A protein surface on which methionine, isoleucine and proline lie among charged side chains makes two demands of a partner. The nonpolar groups must be covered closely enough to displace water, and the charges and backbone groups beside them must either be paired or stay solvated. A site of this kind was presented by an Asgard group protein containing an Ssb-like OB fold, a domain typical of single-stranded DNA binding proteins. Its partner was a helical minibinder of 93 residues.

The target sequence was: MPTNICDIQPNTNVDIKARVLMMQPPRTVRSKQGSPLQVAEAILGDSTGRIPLTLWQKQIYLVKVGNVVEITSAYASSFQGITRITLGRTGRLKVIEDPEFPTLHDLLQEIREEDDD

The binder began as: DIYLAMFLQIQKEMKAILEEVVGSTDLTLEKVKANAPNANSRQFKKMLDIHERDVEVMSKADIPMTDEQKLIRDLFNIMLVDAEKARLARKQQ

Predicted structure:
């Protein structure tokens, strides 16, 4: 049973189902050993919340904005005050078809902000 | 024609908003990332979605983007995701 995004705890492995809401282009960074690595961050969403997902190397090309994904055994951690997830060695990501999952438009709707005017 | 004009208009608007948030016409990755917390991620997402729709139409017509247009698209997208991360961090305080 996938975990709701709002319930994800740092320093655990989680299974989630979510839609890719936004994703930045790949950037090159250096590994600890100095080797170049490609990284991109995405924002995933379900009806309970949003969470950053960090994708490395070929993982970047597994998804695109609008996809629904099933992720198994992703690792959640706290970084700079934000809970985020990565696939790590154990995580798997599968793009699926789920007509019942909230649409991109539904998930991008936000609660009206009181300081809007 | 019409589709190119629409694409050029959204590109111009995206560049203008980037320059406004950065506070400079010199748009670098460093400045974009430094100023991303001040961007409105909801506004940026709406604009990028319009842009991506127009890009898809132009791609079907074999009209490629210029290097500058690609750079504006990339910087806008980077600012979007970093702005959203900053928004999420504020909610988790």

All structures and binding effects described here were model predictions, and experiments might show otherwise.

In the starting complex, most contacts came from the binder's fourth helix. Its Leu80 and Val81 rested on target Met22, with Val81 also reaching target Ile43, while its Glu84 and Lys85 formed salt bridges with target Arg50 and Glu41, respectively. Each mutant was made from the best design so far, called the baseline, and was compared with it.

Arginine in place of Gln9, in the binder's first helix, was predicted to impair binding severely. The glutamine had made no lasting contact with the target, yet the mutant could not be placed with confidence. An added positive charge might have disturbed the binder's own fold, but the interface offered no explanation. Gln9 was kept.

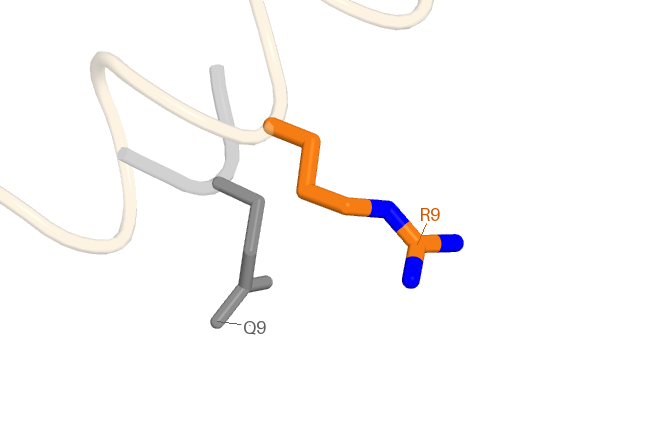
Arginine (orange) in place of binder Gln9 (gray), with no target residue (blue in these close-ups) near enough to be drawn. In every panel, a dashed line is a polar contact in that particular model; the text goes by what most predictions agree on, which may be fewer bonds.

With alanine in place of Lys85, in the fourth helix, predicted affinity was far lower. The lysine had lain against target Glu41 and paired with its carboxylate. A methyl group could supply neither the reach nor the charge, and no reliable binding mode emerged. The ion pair and its packing probably helped to position the helix, and the baseline retained its lysine.

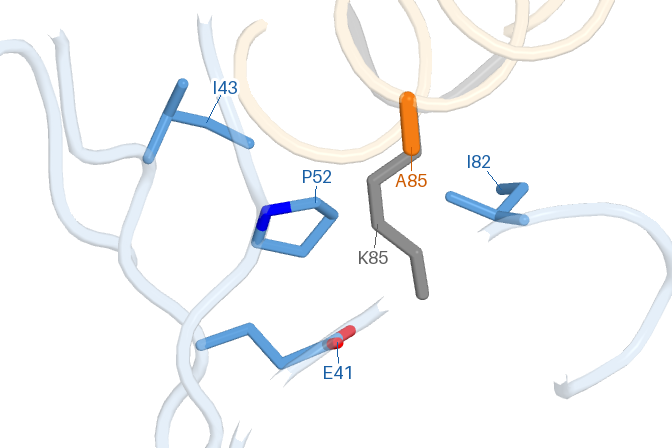
Alanine in place of binder Lys85, overlaid on the earlier pose beside target Glu41, Ile43, Pro52 and Ile82.

The mutant with glutamine in place of Asn77, earlier in the same helix, scored far below the baseline and was set aside. Asn77 had formed a hydrogen bond to the backbone of target Met23 while resting against Pro25, whereas the mutant's position was uncertain. Glutamine carries the same amide one methylene farther out. Because a backbone partner has little freedom to move, that extra length may have spoiled the geometry.

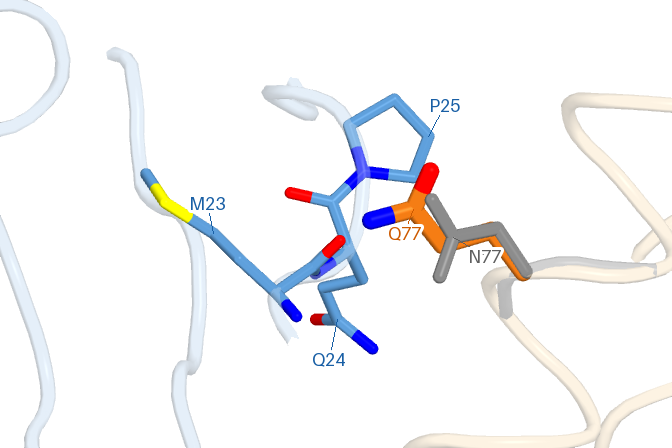
Glutamine in place of binder Asn77, overlaid on the earlier pose beside target Met23, Gln24 and Pro25.

Aspartate in place of Glu56, in the third helix, was predicted to improve binding. The mutation shortened the side chain and preserved its charge, and neither residue touched the target consistently. Elsewhere, binder Ala89 lost its packing against target Ile82, so the contacts did not account for the gain. The Asp56 mutant became the baseline.

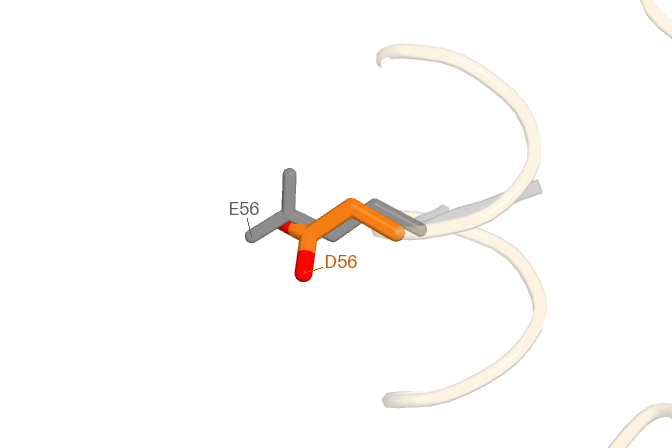
Aspartate in place of binder Glu56, with no target residue close enough to show.

Histidine in place of Gln93, the binder's C-terminal residue, left predicted affinity about the same. Neither the amide nor the imidazole found a steady partner on the target, as might be expected of a loose chain end beyond the helix. The mutation was not carried forward.

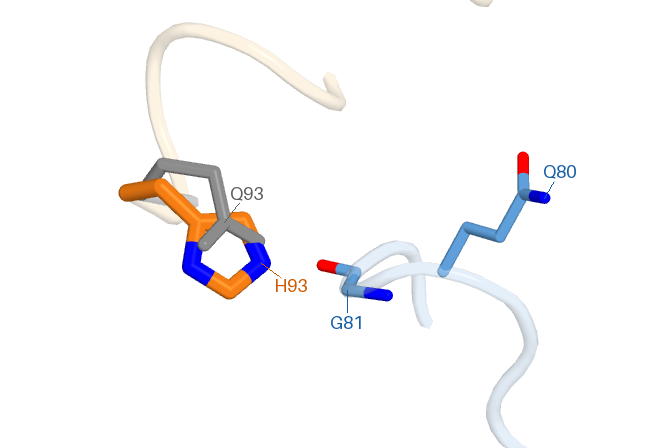
Histidine in place of binder Gln93, with target Gln80 and Gly81.

Glutamate in place of Asn77 made the binder much less likely to bind, by the model. Where asparagine had engaged the backbone of target Met23 and the ring of Pro25, glutamate gave no dependable arrangement of the complex. Its carboxylate cannot donate a hydrogen bond and is costly to remove from water. Since neutral glutamine had also fared badly, however, their shared extra length was the simpler inference. Asn77 stayed.

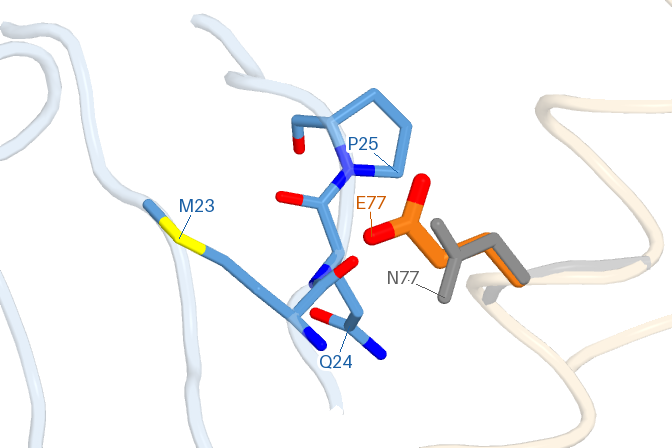
Glutamate in place of binder Asn77, superimposed on the earlier pose with target Met23, Gln24 and Pro25.

Predicted affinity was far lower with threonine in place of Gln92, at the end of the fourth helix. The glutamine had extended across target Ile82 to form a hydrogen bond with the backbone of Thr83. With threonine, the model could not settle on a complex. This shorter, branched side chain probably could not span the same distance, and it is also less suited to a helix. The baseline was unchanged.

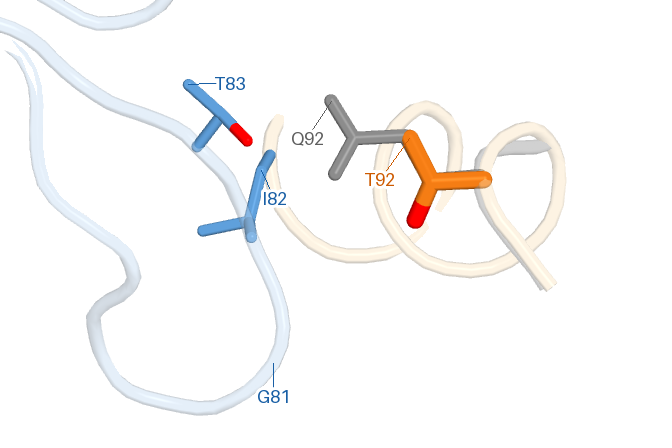
Threonine in place of binder Gln92, overlaid on the earlier pose with target Gly81, Ile82 and Thr83.

The mutant with phenylalanine in place of Ala89, one turn back along that helix, scored above the baseline. Alanine had only grazed target Gly81 and Ile82, whereas the aromatic ring lay against both and reached Gln80. Glycine leaves the backbone of a loop exposed, and a broad, flat ring plausibly suited that surface and the isoleucine beside it. Phe89 joined Asp56 in the baseline.

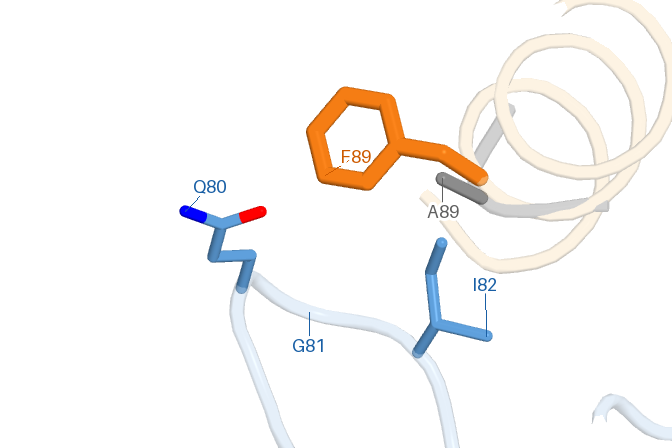
Phenylalanine in place of binder Ala89, with target Gln80, Gly81 and Ile82.

Leucine in place of Phe89 was predicted to impair binding. It still met target Gly81 and Ile82 but no longer reached Gln80. Farther along the helix, binder Asn77 lost its hydrogen bond to target Met23 and its contact with Pro25, and binder Asp82 came near the like charge of target Glu41. Both the reduced coverage of the loop and these distant changes may have contributed. Phenylalanine was retained.

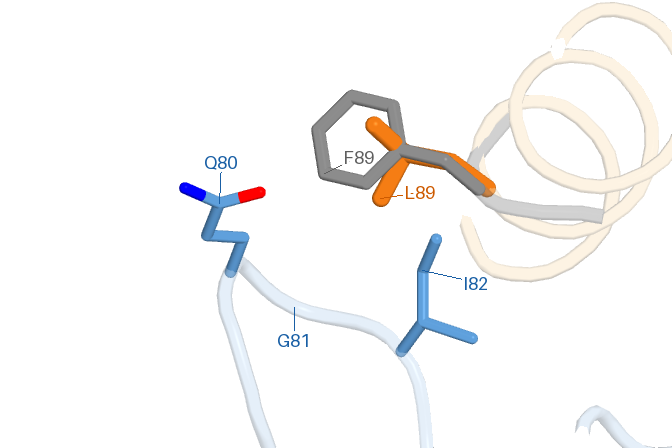
Leucine in place of binder Phe89, with target Gln80, Gly81 and Ile82.

With lysine in place of Arg42, in the third helix, the design scored about level with the baseline. The arginine had rested against target Arg112, bringing positive charges close together. Lysine preserved the packing without that close approach of charges, and binder Lys85 gained a contact with target Ile82. Any relief was apparently too small to matter, and Arg42 remained.

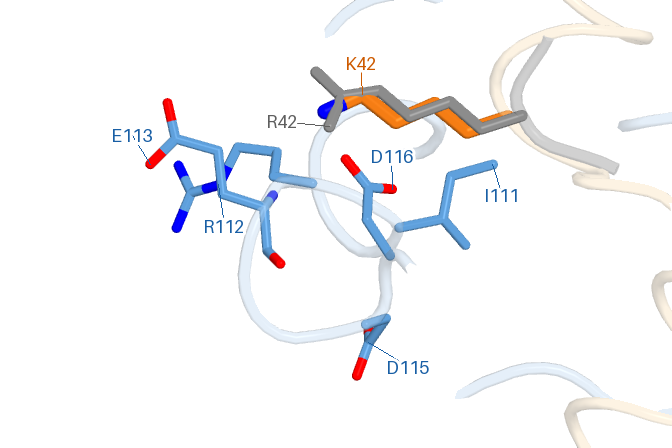
Lysine in place of binder Arg42, with target Ile111, Arg112, Glu113, Asp115 and Asp116.

Methionine in place of Phe89 gave lower predicted affinity and was not adopted. The flexible thioether chain touched target Ile82 but left Gln80 and Gly81 uncovered, and binder Asp82 again approached target Glu41. Taken with alanine and leucine, this suggested that nonpolar character alone was insufficient here, and that the breadth of the ring mattered.

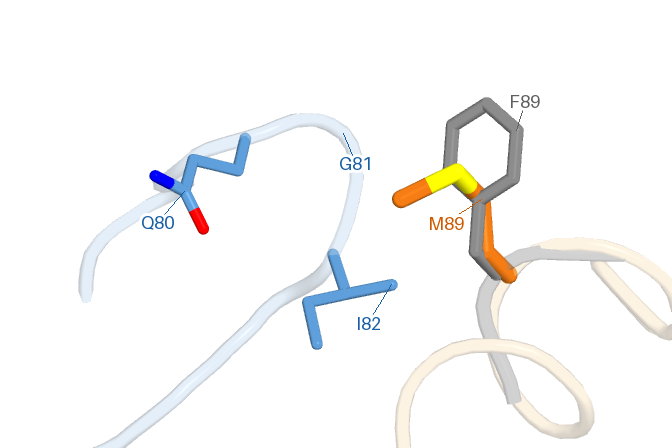
Methionine in place of binder Phe89, with target Gln80, Gly81 and Ile82.

By the model, a binder with glutamate in place of Arg87, in the fourth helix, was far less likely to bind. The arginine had touched target Ile111 while lying near the positive charge of target Arg50. Reversing its charge could in principle have turned repulsion into attraction, but the mutant had no well-defined position on the target. Lost packing or repulsion from the target's acidic C-terminal stretch might have been responsible, although neither could be established. Arg87 was kept.

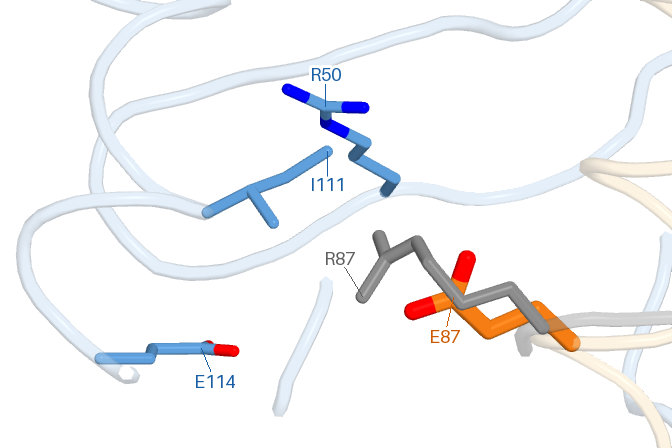
Glutamate in place of binder Arg87, superimposed on the earlier pose with target Arg50, Ile111 and Glu114.

Threonine in place of Asn40, in the loop before the third helix, was predicted to improve binding greatly. Neither side chain held a steady contact with the target, but the binder shifted its pose. Its Phe44 and Leu48 now lay against target Ile111, and its Lys45 against target Arg112. Unfavorable pairings of binder Lys33 with target Arg27 and binder Arg42 with target Arg112 disappeared, along with the packing between the latter pair.

The gain probably came from this combination of nonpolar burial and reduced repulsion. Both asparagine and threonine can cap the start of a helix, and a change in cap geometry might have reseated the third helix, though the contacts did not reveal why it moved. Thr40 entered the baseline.

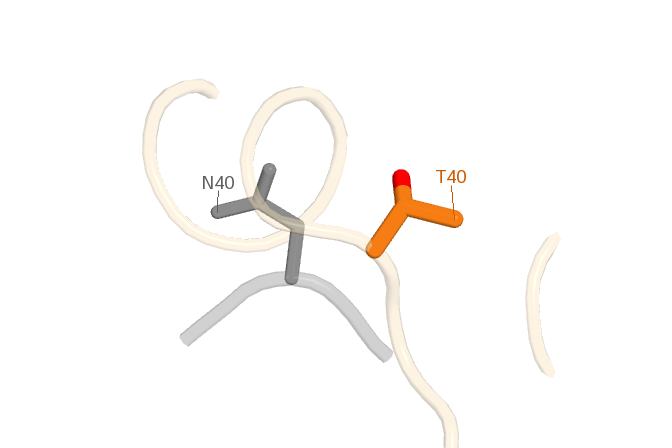
Threonine in place of binder Asn40, with the old binder laid onto the new pose and no target residue near enough to appear.

Predicted affinity was essentially unchanged with methionine in place of Glu52, in the third helix. The glutamate had lain against target His105 and Leu108, forming a hydrogen bond to the histidine and a salt bridge with target Arg112. Methionine preserved the packing and gave up both polar interactions. Meanwhile, binder Asp49 met target Arg112, and binder His51 exchanged a contact with target Val65 for one with Leu108. These adjustments, and the lower cost of burying a neutral side chain, may have offset the loss. The baseline kept Glu52.

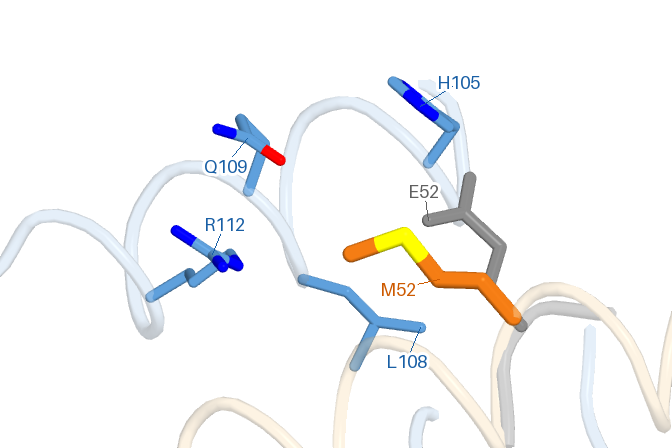
Methionine in place of binder Glu52, with target His105, Leu108, Gln109 and Arg112.

Leucine in place of Phe44, also in the third helix, was predicted neither to improve nor to impair binding appreciably. The ring had rested on target Ile111, whereas leucine only brushed Ile111 and Asp115. Binder Glu84 and Arg87 both gained contact with Ile111, and Arg87 also packed against target Asp115, although Glu84 lost its salt bridge with target Arg50. Other side chains thus seemed able to take over the covering of Ile111. Phe44 stayed in the baseline.

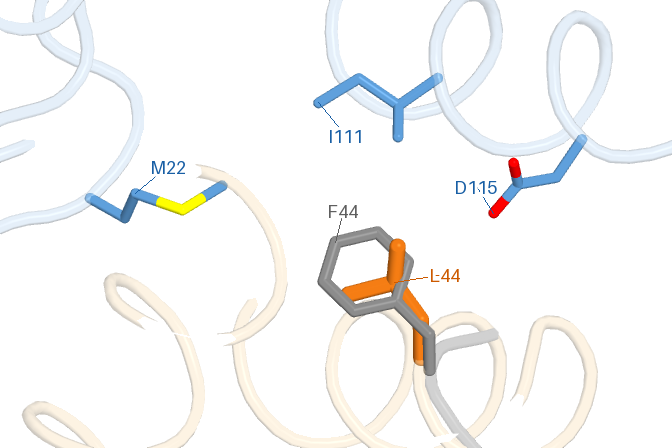
Leucine in place of binder Phe44, with target Met22, Ile111 and Asp115.

Histidine in place of Arg87 left the binder about as likely to bind, by the model. In the shifted pose, the arginine had formed a salt bridge with target Asp115. Histidine instead made a hydrogen bond to target Glu114 and lay against both acidic residues, while binder Lys91 also gained contact with Glu114. One polar interaction apparently replaced another, and the mutation was not taken up. The contrast with glutamate suggested that this position disfavored negative charge, although that mutant had been made before the pose shifted.

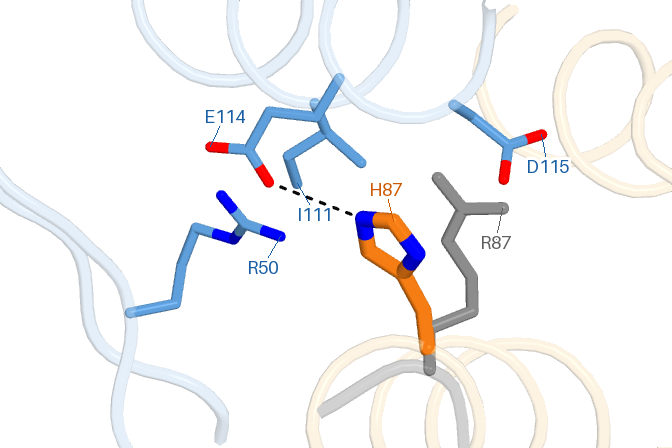
Histidine in place of binder Arg87, with target Arg50, Ile111, Glu114 and Asp115.

The best design overall carried Thr40, Asp56 and Phe89. It scored far above the starting design, and its interface was predicted with confidence.

Its sequence was: DIYLAMFLQIQKEMKAILEEVVGSTDLTLEKVKANAPNATSRQFKKMLDIHERDVDVMSKADIPMTDEQKLIRDLFNIMLVDAEKARLFRKQQ

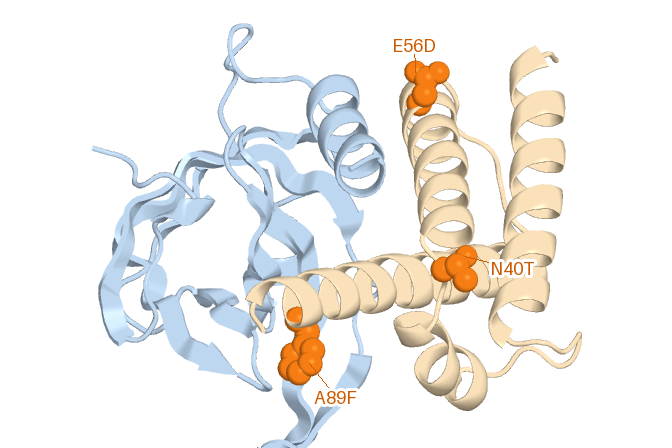
The whole final complex, with the target in pale blue, the binder in pale orange and the side chains of binder Thr40, Asp56 and Phe89 as orange spheres.

The predictions favored a binder that engaged this target with two helices. On the fourth, nonpolar Leu80 and Val81 covered the patch around target Met22, Ile78 met target Pro25, and Leu88 met target Pro52. Complementary charges bordered this core, with binder Glu84 opposite target Arg50 and binder Lys85 opposite target Glu41. An aromatic ring at binder position 89 did best against target Gly81 and Ile82, and a long amide at position 92 reached the backbone of target Thr83.

On the third helix, the favored pose set nonpolar Phe44 and Leu48 against target Ile111 and Val55 against target Val65 and Leu104. Binder His51 bonded to the backbone of target Leu21, binder Asp49 and Glu52 paired with target Arg112, and binder Lys45 paired with target Asp116. There was latitude for leucine at binder position 44, methionine at 52 and, on the fourth helix, histidine at 87. Thr40 and Asp56 were preferred without making steady contacts of their own.

The predictions argued against trimming binder Lys85 to alanine or Gln92 to threonine, replacing Phe89 with a smaller nonpolar residue, and introducing glutamate at 87 or arginine at 9. Lengthening Asn77 was also disfavored in the earlier pose, although that residue made no steady contact in the final one.